# Tuning a minibinder against a DUF1579 domain-containing protein

The starting design was a 64-residue helical minibinder, and its target was a DUF1579 domain-containing protein from Bacteroidota, possibly a single domain of it.

Target sequence: MRIIVLIIIGLNFTFSAYTQEKTESVDQLNFMVGKWDGNGWILGKDRIKKHFSQSEIIQSKVKGRALIVNGLGYEIDSTGAITDREIHEAFGIISYNNERKTVTMISFSSMKGRMESDMMILGEKKLQWSFKDEKSGATIRFTEDFSKENKWSEIGEVSMDGENWHQFFEMNLSKQ

Starting binder: MDFFDLLSDDNMDNATMRKAMKILFKALDTGMSLEDFKKEISDPDNGFTDEQIQMLVDMHLAFT

Predicted starting complex, target first:
Amino acid sequence: MRIIVLIIIGLNFTFSAYTQEKTESVDQLNFMVGKWDGNGWILGKDRIKKHFSQSEIIQSKVKGRALIVNGLGYEIDSTGAITDREIHEAFGIISYNNERKTVTMISFSSMKGRMESDMMILGEKKLQWSFKDEKSGATIRFTEDFSKENKWSEIGEVSMDGENWHQFFEMNLSKQ
Amino acid sequence: MDFFDLLSDDNMDNATMRKAMKILFKALDTGMSLEDFKKEISDPDNGFTDEQIQMLVDMHLAFT
Repeated sequence: MRIIVLIIIGLNFTFSAYTQEKTESVDQLNFMVGKWDGNGWILGKDRIKKHFSQSEIIQSKVKGRALIVNGLGYEIDSTGAITDREIHEAFGIISYNNERKTVTMISFSSMKGRMESDMMILGEKKLQWSFKDEKSGATIRFTEDFSKENKWSEIGEVSMDGENWHQFFEMNLSKQ
Repeated sequence: MDFFDLLSDDNMDNATMRKAMKILFKALDTGMSLEDFKKEISDPDNGFTDEQIQMLVDMHLAFT
């Protein structure tokens, strides 16, 4: 919903253009920018958590109109060694969606292909991204917490009813 | 094989996958025992293959 009119000042055109440009910015997410490394787990078959080493690189583009996200994870074996087995690769673009009036991420991953997810702000530097998996009908959400300095903690959860949530994923990254 | 591999099983059509996930998550949400869950997913009326039944058992155990 647009409420354009800054009635107080005779520079309405200038204010409208400036306000529109700021609305399309994702600079409020600049705390995410950087190079991040750490470890995580994802549920595998037979109740076994698959542990992984994860690297994430987030960069601001187009003067703050977008963030790009490059994620890459390698499996950690039973001895604790990082292997050359790629468990996950993802590329994402975070931007403001003017039609939906919210920040969204379009992403591509080696396992899910193309996804679009919506952002919800849960608190100071705490976000949640969600999407529906069409094949299963389940809702998937990832909660990201950047509130501790230079820390990025994340959990992934699944629900069939949007009310009861089950964790399948966790990672904890530190800024380089 | 991780959780997203299970969701992307190309050998299971969407209707079968949705039925499986509804039964699984109802069992998890209501605290159904593994034994009662196995009995339900093994009912021939559900039409799950032996491989699909084992996958669902594994998922139930993974979340409990």

All structures and binding outcomes here were computed from models of the complex, not measured.

The binder's Met1 and Phe3 made backbone-to-backbone hydrogen bonds with target Lys45 and Leu43. Its Phe3, Phe4, Phe25 and Phe63 covered a largely hydrophobic surface that included target Ile42, Leu43, Val158 and Phe168. In binder helix 2, Asn14, Met17 and Arg18 met the target's Glu134–Ser136 loop, while Asp29 hydrogen-bonded to target His166.

Each variant was made from, and compared with, the best design so far, called the template. Residues are the binder's unless assigned to the target.

## 1. p.Asp2Thr/p.Asp5Glu

Checked in silico, p.Asp2Thr/p.Asp5Glu looked like an upgrade. Near the N-terminus, Thr2 lay against target Ile42 as aspartate had, while Glu5 in helix 1 settled onto target Met111, which Asp5 had only grazed. Glutamate's reach and threonine's lack of charge may both suit these nonpolar neighbours, but their effects were not separated. The pair entered the template.

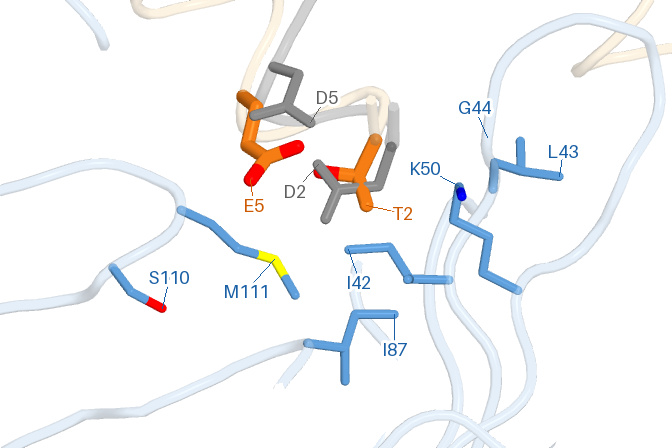
The p.Asp2Thr/p.Asp5Glu changes, with old side chains in gray, new ones in orange and target residues, including Ile42 and Met111, in blue. These views use one predicted model apiece and draw its polar contacts as dashes; the text counts only contacts that most of the models share.

## 2. p.Asn14Asp

With p.Asn14Asp introduced, predicted affinity held steady. This helix 2 residue traded a hydrogen bond to target Lys135 for a salt bridge, while Asp9 lost its backbone hydrogen bond to the same lysine. Gain and loss may have cancelled, and the template kept Asn14.

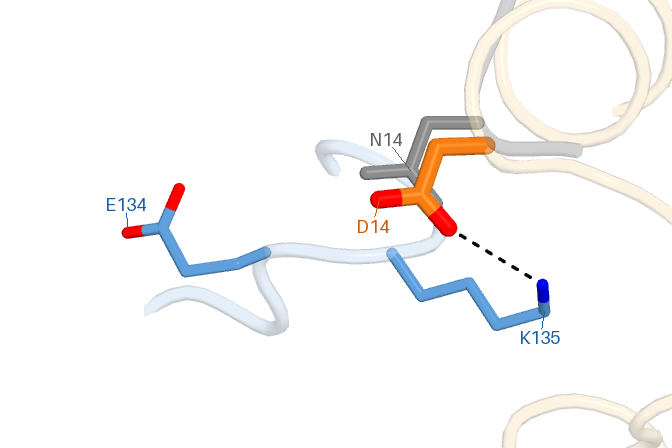
The p.Asn14Asp change beside target Glu134 and Lys135.

## 3. p.Ala62Ser

The p.Ala62Ser change yielded a binder expected to grip about as firmly as the template. In helix 4, alanine's packing against target Leu43 gave way to hydrogen bonds with the backbone of target Gly44 and Arg47. A hydroxyl must shed water to make such bonds, which may explain the even trade. Ala62 stayed.

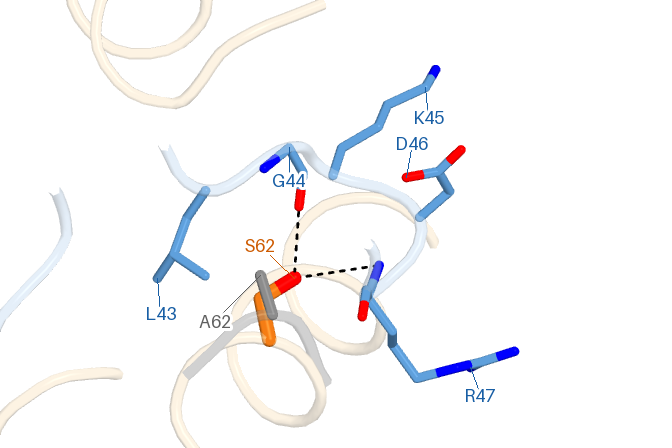
The p.Ala62Ser change alongside target Leu43 through Arg47.

## 4. p.Leu7Trp/p.Met12Tyr

Following p.Leu7Trp/p.Met12Tyr, modelled binding was reduced. In helix 1, Leu7 had rested on target Ile140, whereas Trp7 spread over target Asp133, Ser136, Ala138 and Val158. Loop residue 12 kept its backbone bond to target Lys135, but Asn14 lost its hydrogen bond there, and Glu5 left target Met111. The bulky indole may have unsettled its surroundings, though the tyrosine could share the blame. Neither was kept.

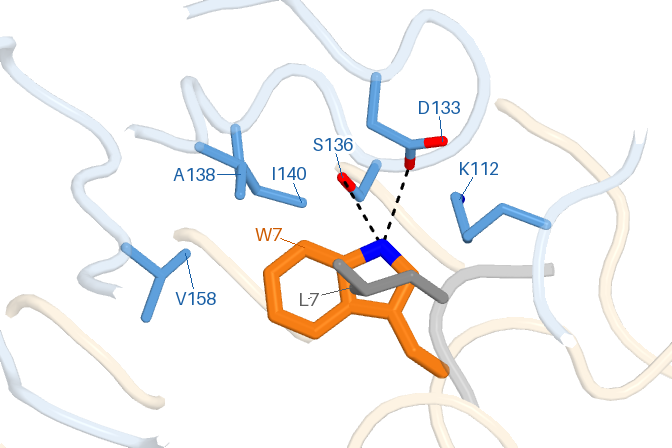
The p.Leu7Trp change among target Asp133, Ser136, Ala138, Ile140 and Val158.

## 5. p.Ser8Asp

Our model suggested that p.Ser8Asp did not affect recognition of the target. Ser8, in helix 1, had leaned on target Lys112. Aspartate formed a salt bridge with that lysine but also approached target Asp133, so repulsion plausibly offset attraction. The template was unchanged.

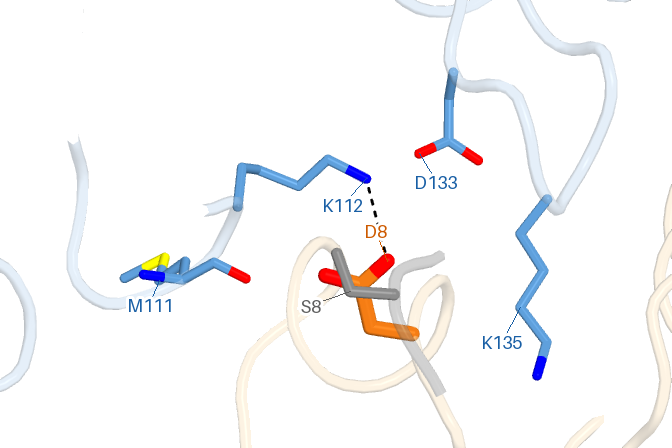
The p.Ser8Asp change near target Lys112 and Asp133.

## 6. p.Phe4Leu

Under p.Phe4Leu, predicted binding was better. In helix 1, leucine retained the ring's contacts with target Met111, Lys112 and Phe168, gave up target Met115, Phe131 and Phe142, and picked up target Ile42. Elsewhere, Asp58 gained a salt bridge with target Arg47. Touching more residues need not mean fitting better: the smaller side chain may have let the whole binder seat more comfortably. Leu4 joined the template.

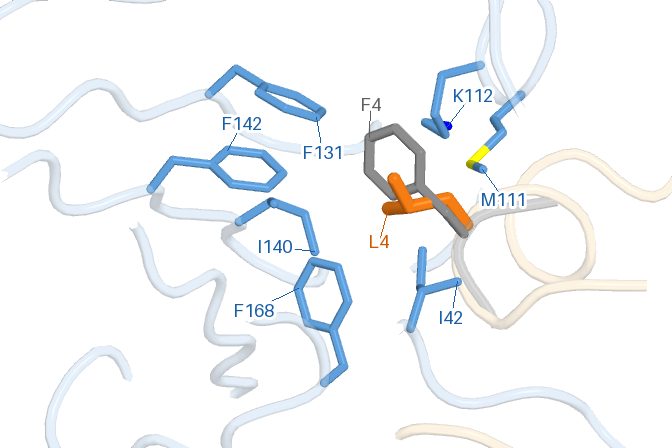
The p.Phe4Leu change amid target Ile42, Met111, Phe131, Phe142 and Phe168.

## 7. p.Leu4Val

In silico, p.Leu4Val looked like a downgrade. Valine still touched target Met111 and Phe168 but no longer reached target Ile42 or Lys112, and Ser8 lost its hydrogen bond to that lysine. Shorter than leucine and less at home in a helix, valine probably underfilled the site. Leu4 remained.

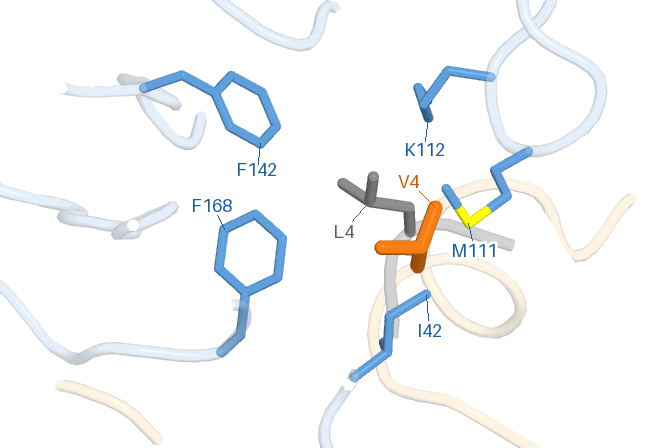
The p.Leu4Val change with target Ile42, Met111, Lys112 and Phe168.

## 8. p.Asp9Lys

With p.Asp9Lys in place, computed affinity stayed about level. Loop residue Asp9 had bonded to target Lys135 through its backbone, whereas lysine scarcely brushed it. Met1 also lost its hold on target Lys45. The contacts did not explain why these losses cost so little, and the template retained Asp9.

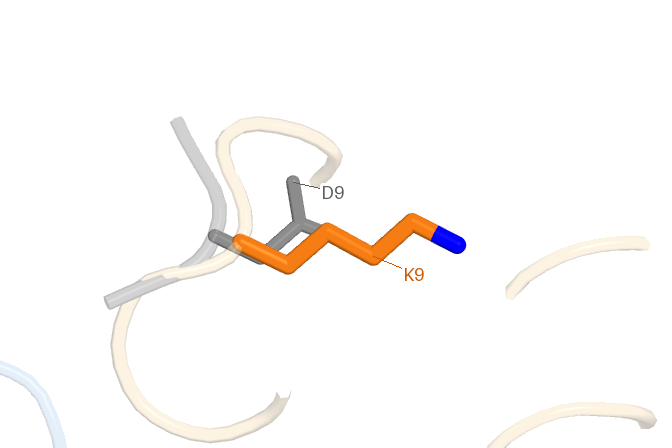
The p.Asp9Lys change, with no target residue near enough to draw.

## 9. p.Phe3Tyr

The p.Phe3Tyr change gave a binder predicted to grip far less firmly. This helix 1 residue kept its backbone bond to target Leu43 and its contacts with target Val158 and Phe168, but stopped packing against that leucine. Tyrosine adds only a hydroxyl, so the large penalty may reflect a polar group forced into a snug, oily site. Phe3 was retained.

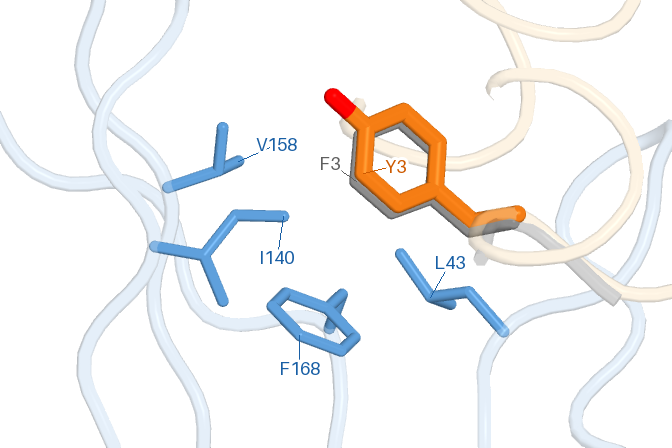
The p.Phe3Tyr change among target Leu43, Ile140, Val158 and Phe168.

## 10. p.Leu6Pro/p.Arg18Ile

After p.Leu6Pro/p.Arg18Ile, modelled binding was sharply reduced. Pro6 touched target Phe168 where leucine had had no lasting partner. Ile18 stayed against target Ser136 but could not replace arginine's hydrogen bonds to the backbone of target Glu134 and Lys135. The binder also moved on the target. Proline distorting helix 1, the missing bonds, or both could have been responsible, and the pair was dropped.

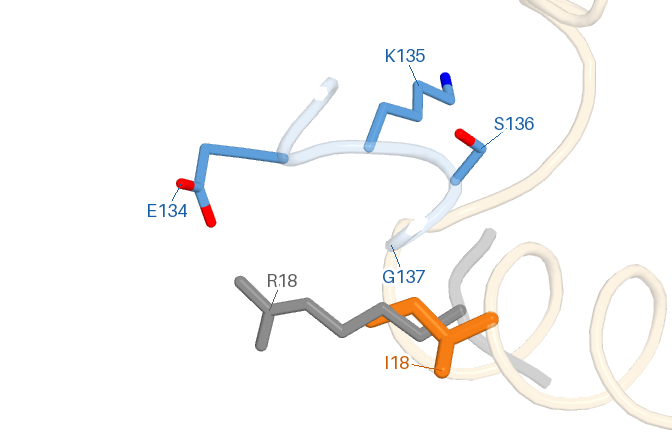
The p.Arg18Ile change beside target Glu134 through Gly137.

## 11. p.Phe3Arg

Our model suggested that p.Phe3Arg severely hindered recognition. Phenylalanine's backbone bond to target Leu43 and its packing with target Leu43, Val158 and Phe168 all disappeared, leaving arginine against target Met111 in a repositioned binder. As with tyrosine, the hydrophobic site seemed unable to accommodate added polarity. The template stood.

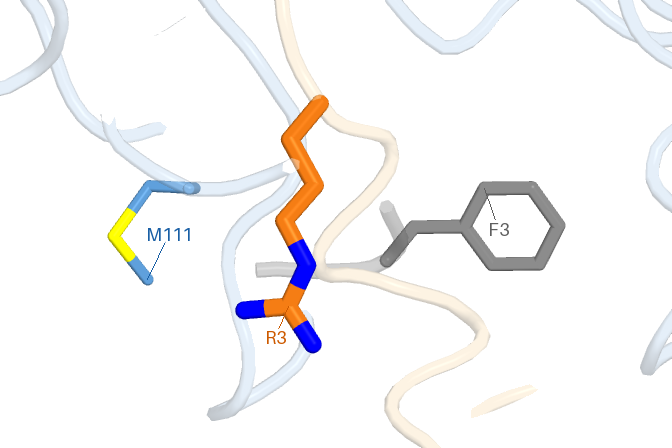
The p.Phe3Arg change near target Met111, with the old binder overlaid on the new pose.

## 12. p.Leu4Tyr/p.Leu61Val

Under p.Leu4Tyr/p.Leu61Val, computed binding was worse. Tyr4 kept leucine's contacts with target Ile42, Met111 and Lys112 but lost target Phe168. In helix 4, Val61 still touched target Arg47, adding a backbone hydrogen bond to it and contact with target Asp46. The result fitted a preference for leucine over aromatic rings at position 4, although the changes were not tested apart. Neither carried forward.

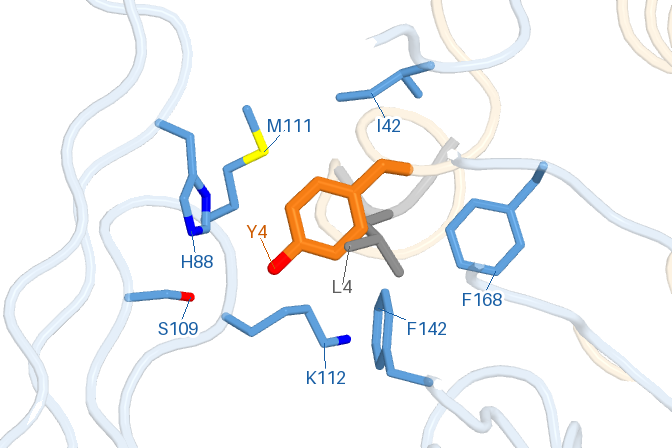
The p.Leu4Tyr change amid target Ile42, Met111, Lys112 and Phe168.

## 13. p.Asp29Tyr/p.Asp58Tyr

Checked computationally, p.Asp29Tyr/p.Asp58Tyr looked like a major downgrade. Tyr29 stayed against target Asn164 but lacked aspartate's hydrogen bond to target His166. In helix 4, Tyr58 exchanged the salt bridge with target Arg47 for packing against target Lys45 and Asp46. Either lost polar interaction might have mattered, and both aspartates stayed.

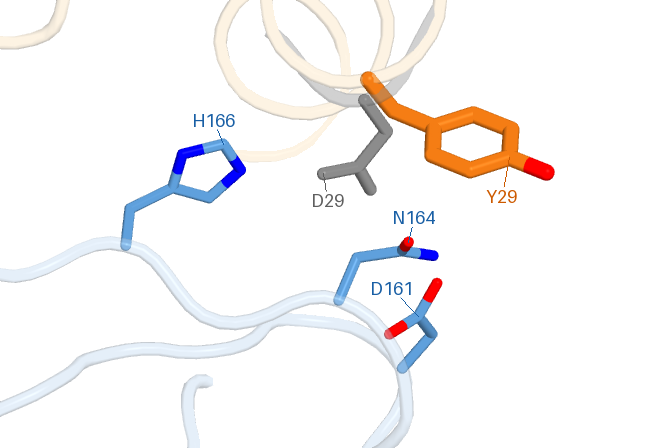
The p.Asp29Tyr change near target Asp161, Asn164 and His166.

## 14. p.Thr2Asp/p.Arg18Tyr

With p.Thr2Asp/p.Arg18Tyr introduced, predicted affinity fell. Back as aspartate, residue 2 kept target Ile42 but lost target Ile87 and Met111. Tyr18 lay against target Gly137 and Met160, giving up arginine's bonds to the backbone of target Glu134 and Lys135. Poorer N-terminal packing and a looser hold on that loop were both plausible causes. The pair was set aside.

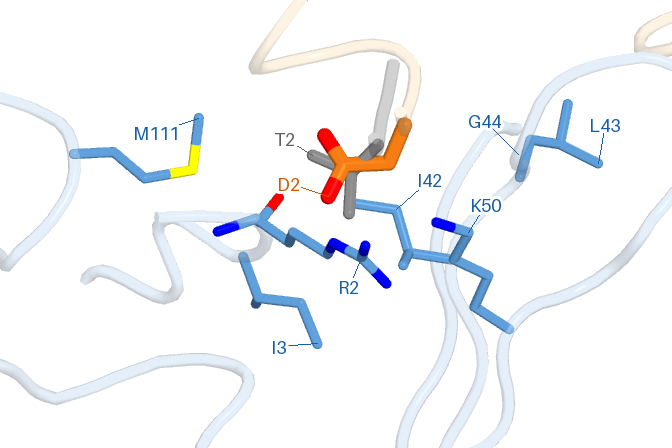
The p.Thr2Asp change with target residues including Ile42, Lys50 and Met111.

## 15. p.Asp29Leu

The p.Asp29Leu change yielded a binder expected to hold far less firmly. Leucine preserved contact with target Asn164 and removed a like-charge encounter with target Asp161, but forfeited the hydrogen bond to target His166. Asp58 also parted from target Arg47. Replacing Asp29 alone was thus enough for a large predicted loss, suggesting that its hydrogen bond outweighed the nearby repulsion. Asp29 stayed.

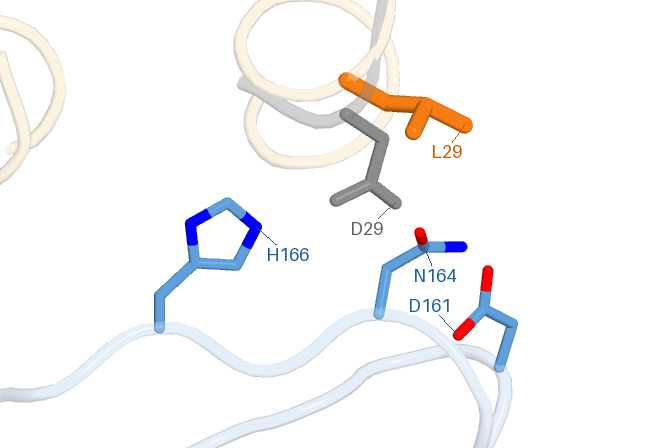
The p.Asp29Leu change beside target Asp161, Asn164 and His166.

## 16. p.Leu7Lys/p.Phe25Trp

Following p.Leu7Lys/p.Phe25Trp, predicted binding was greatly reduced. In the template, Leu7 touched target Asp133, and Phe25 in helix 2 covered target Val158, Met160 and His166. The variant could not be placed reliably on the target, so its contacts were unknown. A charge at position 7 or crowding at position 25 remained only guesses, and neither change was kept.

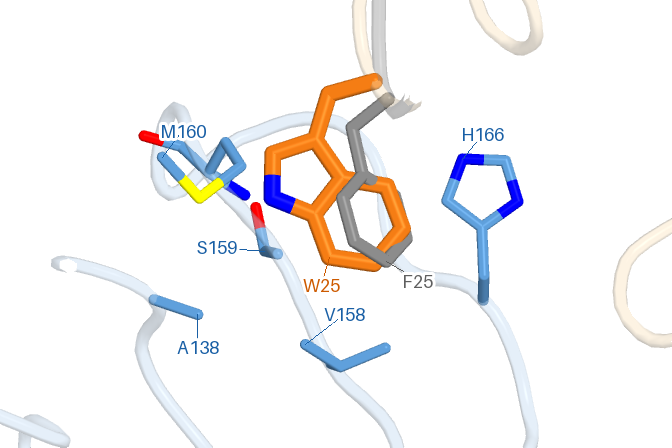
The p.Phe25Trp change near target Val158, Met160 and His166, with the variant overlaid on the earlier design's pose.

## 17. p.Met1Glu

Our model suggested that p.Met1Glu left recognition essentially unaffected. The first residue stopped packing against target Lys45 but preserved their backbone-to-backbone hydrogen bond. Such a bond needs no particular side chain, which may explain the tolerance, even though Asp58 lost its salt bridge to target Arg47. The template kept Met1.

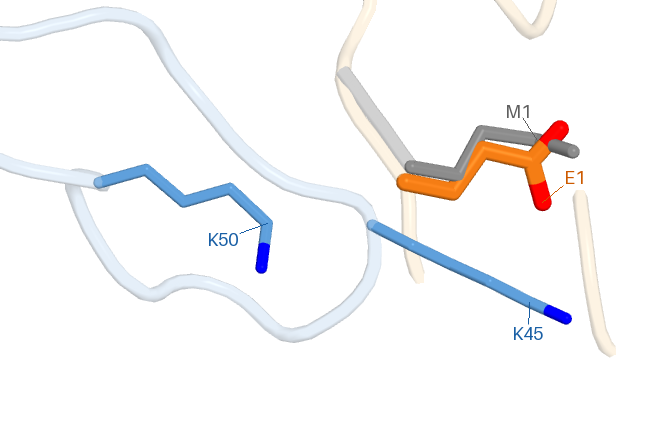
The p.Met1Glu change near target Lys45 and Lys50.

## 18. p.Leu7Thr

Under p.Leu7Thr, modelled binding was far worse. Leucine's packing against target Asp133 was replaced by a hydrogen bond to target Lys112. Arg18 lost its bond to the backbone of target Lys135, and Asp58 left target Arg47. A small polar residue apparently could not stand in for leucine's hydrophobic bulk, and threonine may also have weakened helix 1. Leu7 remained.

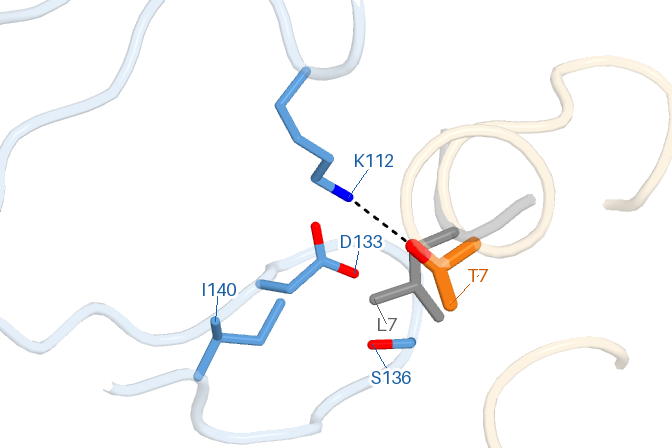
The p.Leu7Thr change among target Lys112, Asp133, Ser136 and Ile140.

## 19. p.Met59Trp

Checked in silico, p.Met59Trp looked like an upgrade. Met59, in helix 4, had made no consistent contact, whereas tryptophan lay across target Leu43, Gly44 and Lys45. Leu7 also gained target Lys112 and Ile140, although Leu28 left target His166. The broad indole probably covered surface that methionine had left unused. Trp59 entered the template.

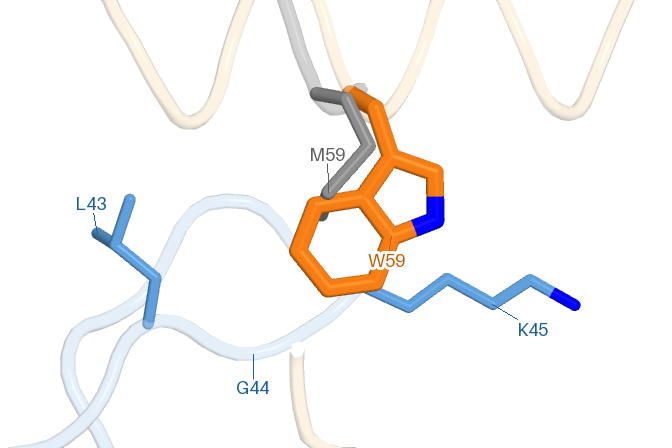
The p.Met59Trp change alongside target Leu43, Gly44 and Lys45.

## The resulting design

The best design overall was variant 19, carrying p.Asp2Thr/p.Phe4Leu/p.Asp5Glu/p.Met59Trp. It was predicted to bind far better than the starting design, and its interface was modelled with confidence.

Final binder: MTFLELLSDDNMDNATMRKAMKILFKALDTGMSLEDFKKEISDPDNGFTDEQIQMLVDWHLAFT

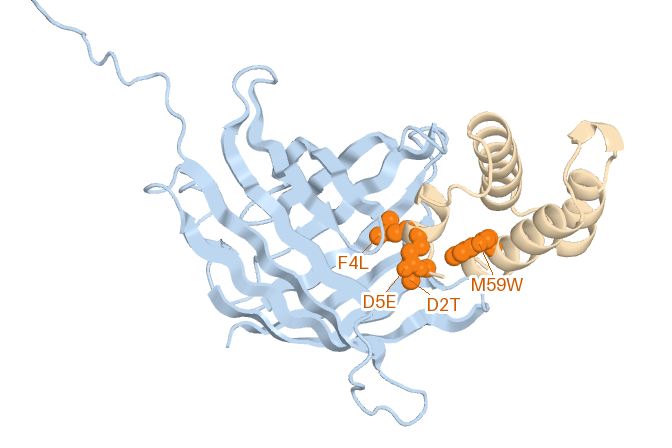
The whole final complex, with the target in pale blue, the binder in pale orange and side chains that differ from the start as orange spheres.

## What this target wants from a binder

The predictions favored a hydrophobic centre, with Phe3, Phe25 and Phe63 over target Leu43, Val158, Met160 and Phe168. The evidence was firmest for Phe3, where both tyrosine and arginine were very costly; Phe25 was changed only in a pair, and Phe63 never. At position 4, leucine outperformed both the larger phenylalanine and the smaller valine, and every variant lacking Leu7 fared worse. Around this centre, the models preferred tryptophan at 59 and the Thr2/Glu5 pair near target Ile42 and Met111.

They also favored keeping polar anchors: Asp29 for target His166 and, judging only from paired changes, Arg18 for the backbone of target Glu134 and Lys135. The charged or polar replacements tried at positions 1, 8, 9, 14 and 62 made little difference, even when they added a salt bridge. On these predictions, the things to avoid were added polarity at positions 3 and 7, a poorly sized residue at 4, and trading the anchors' hydrogen bonds for nonpolar contact.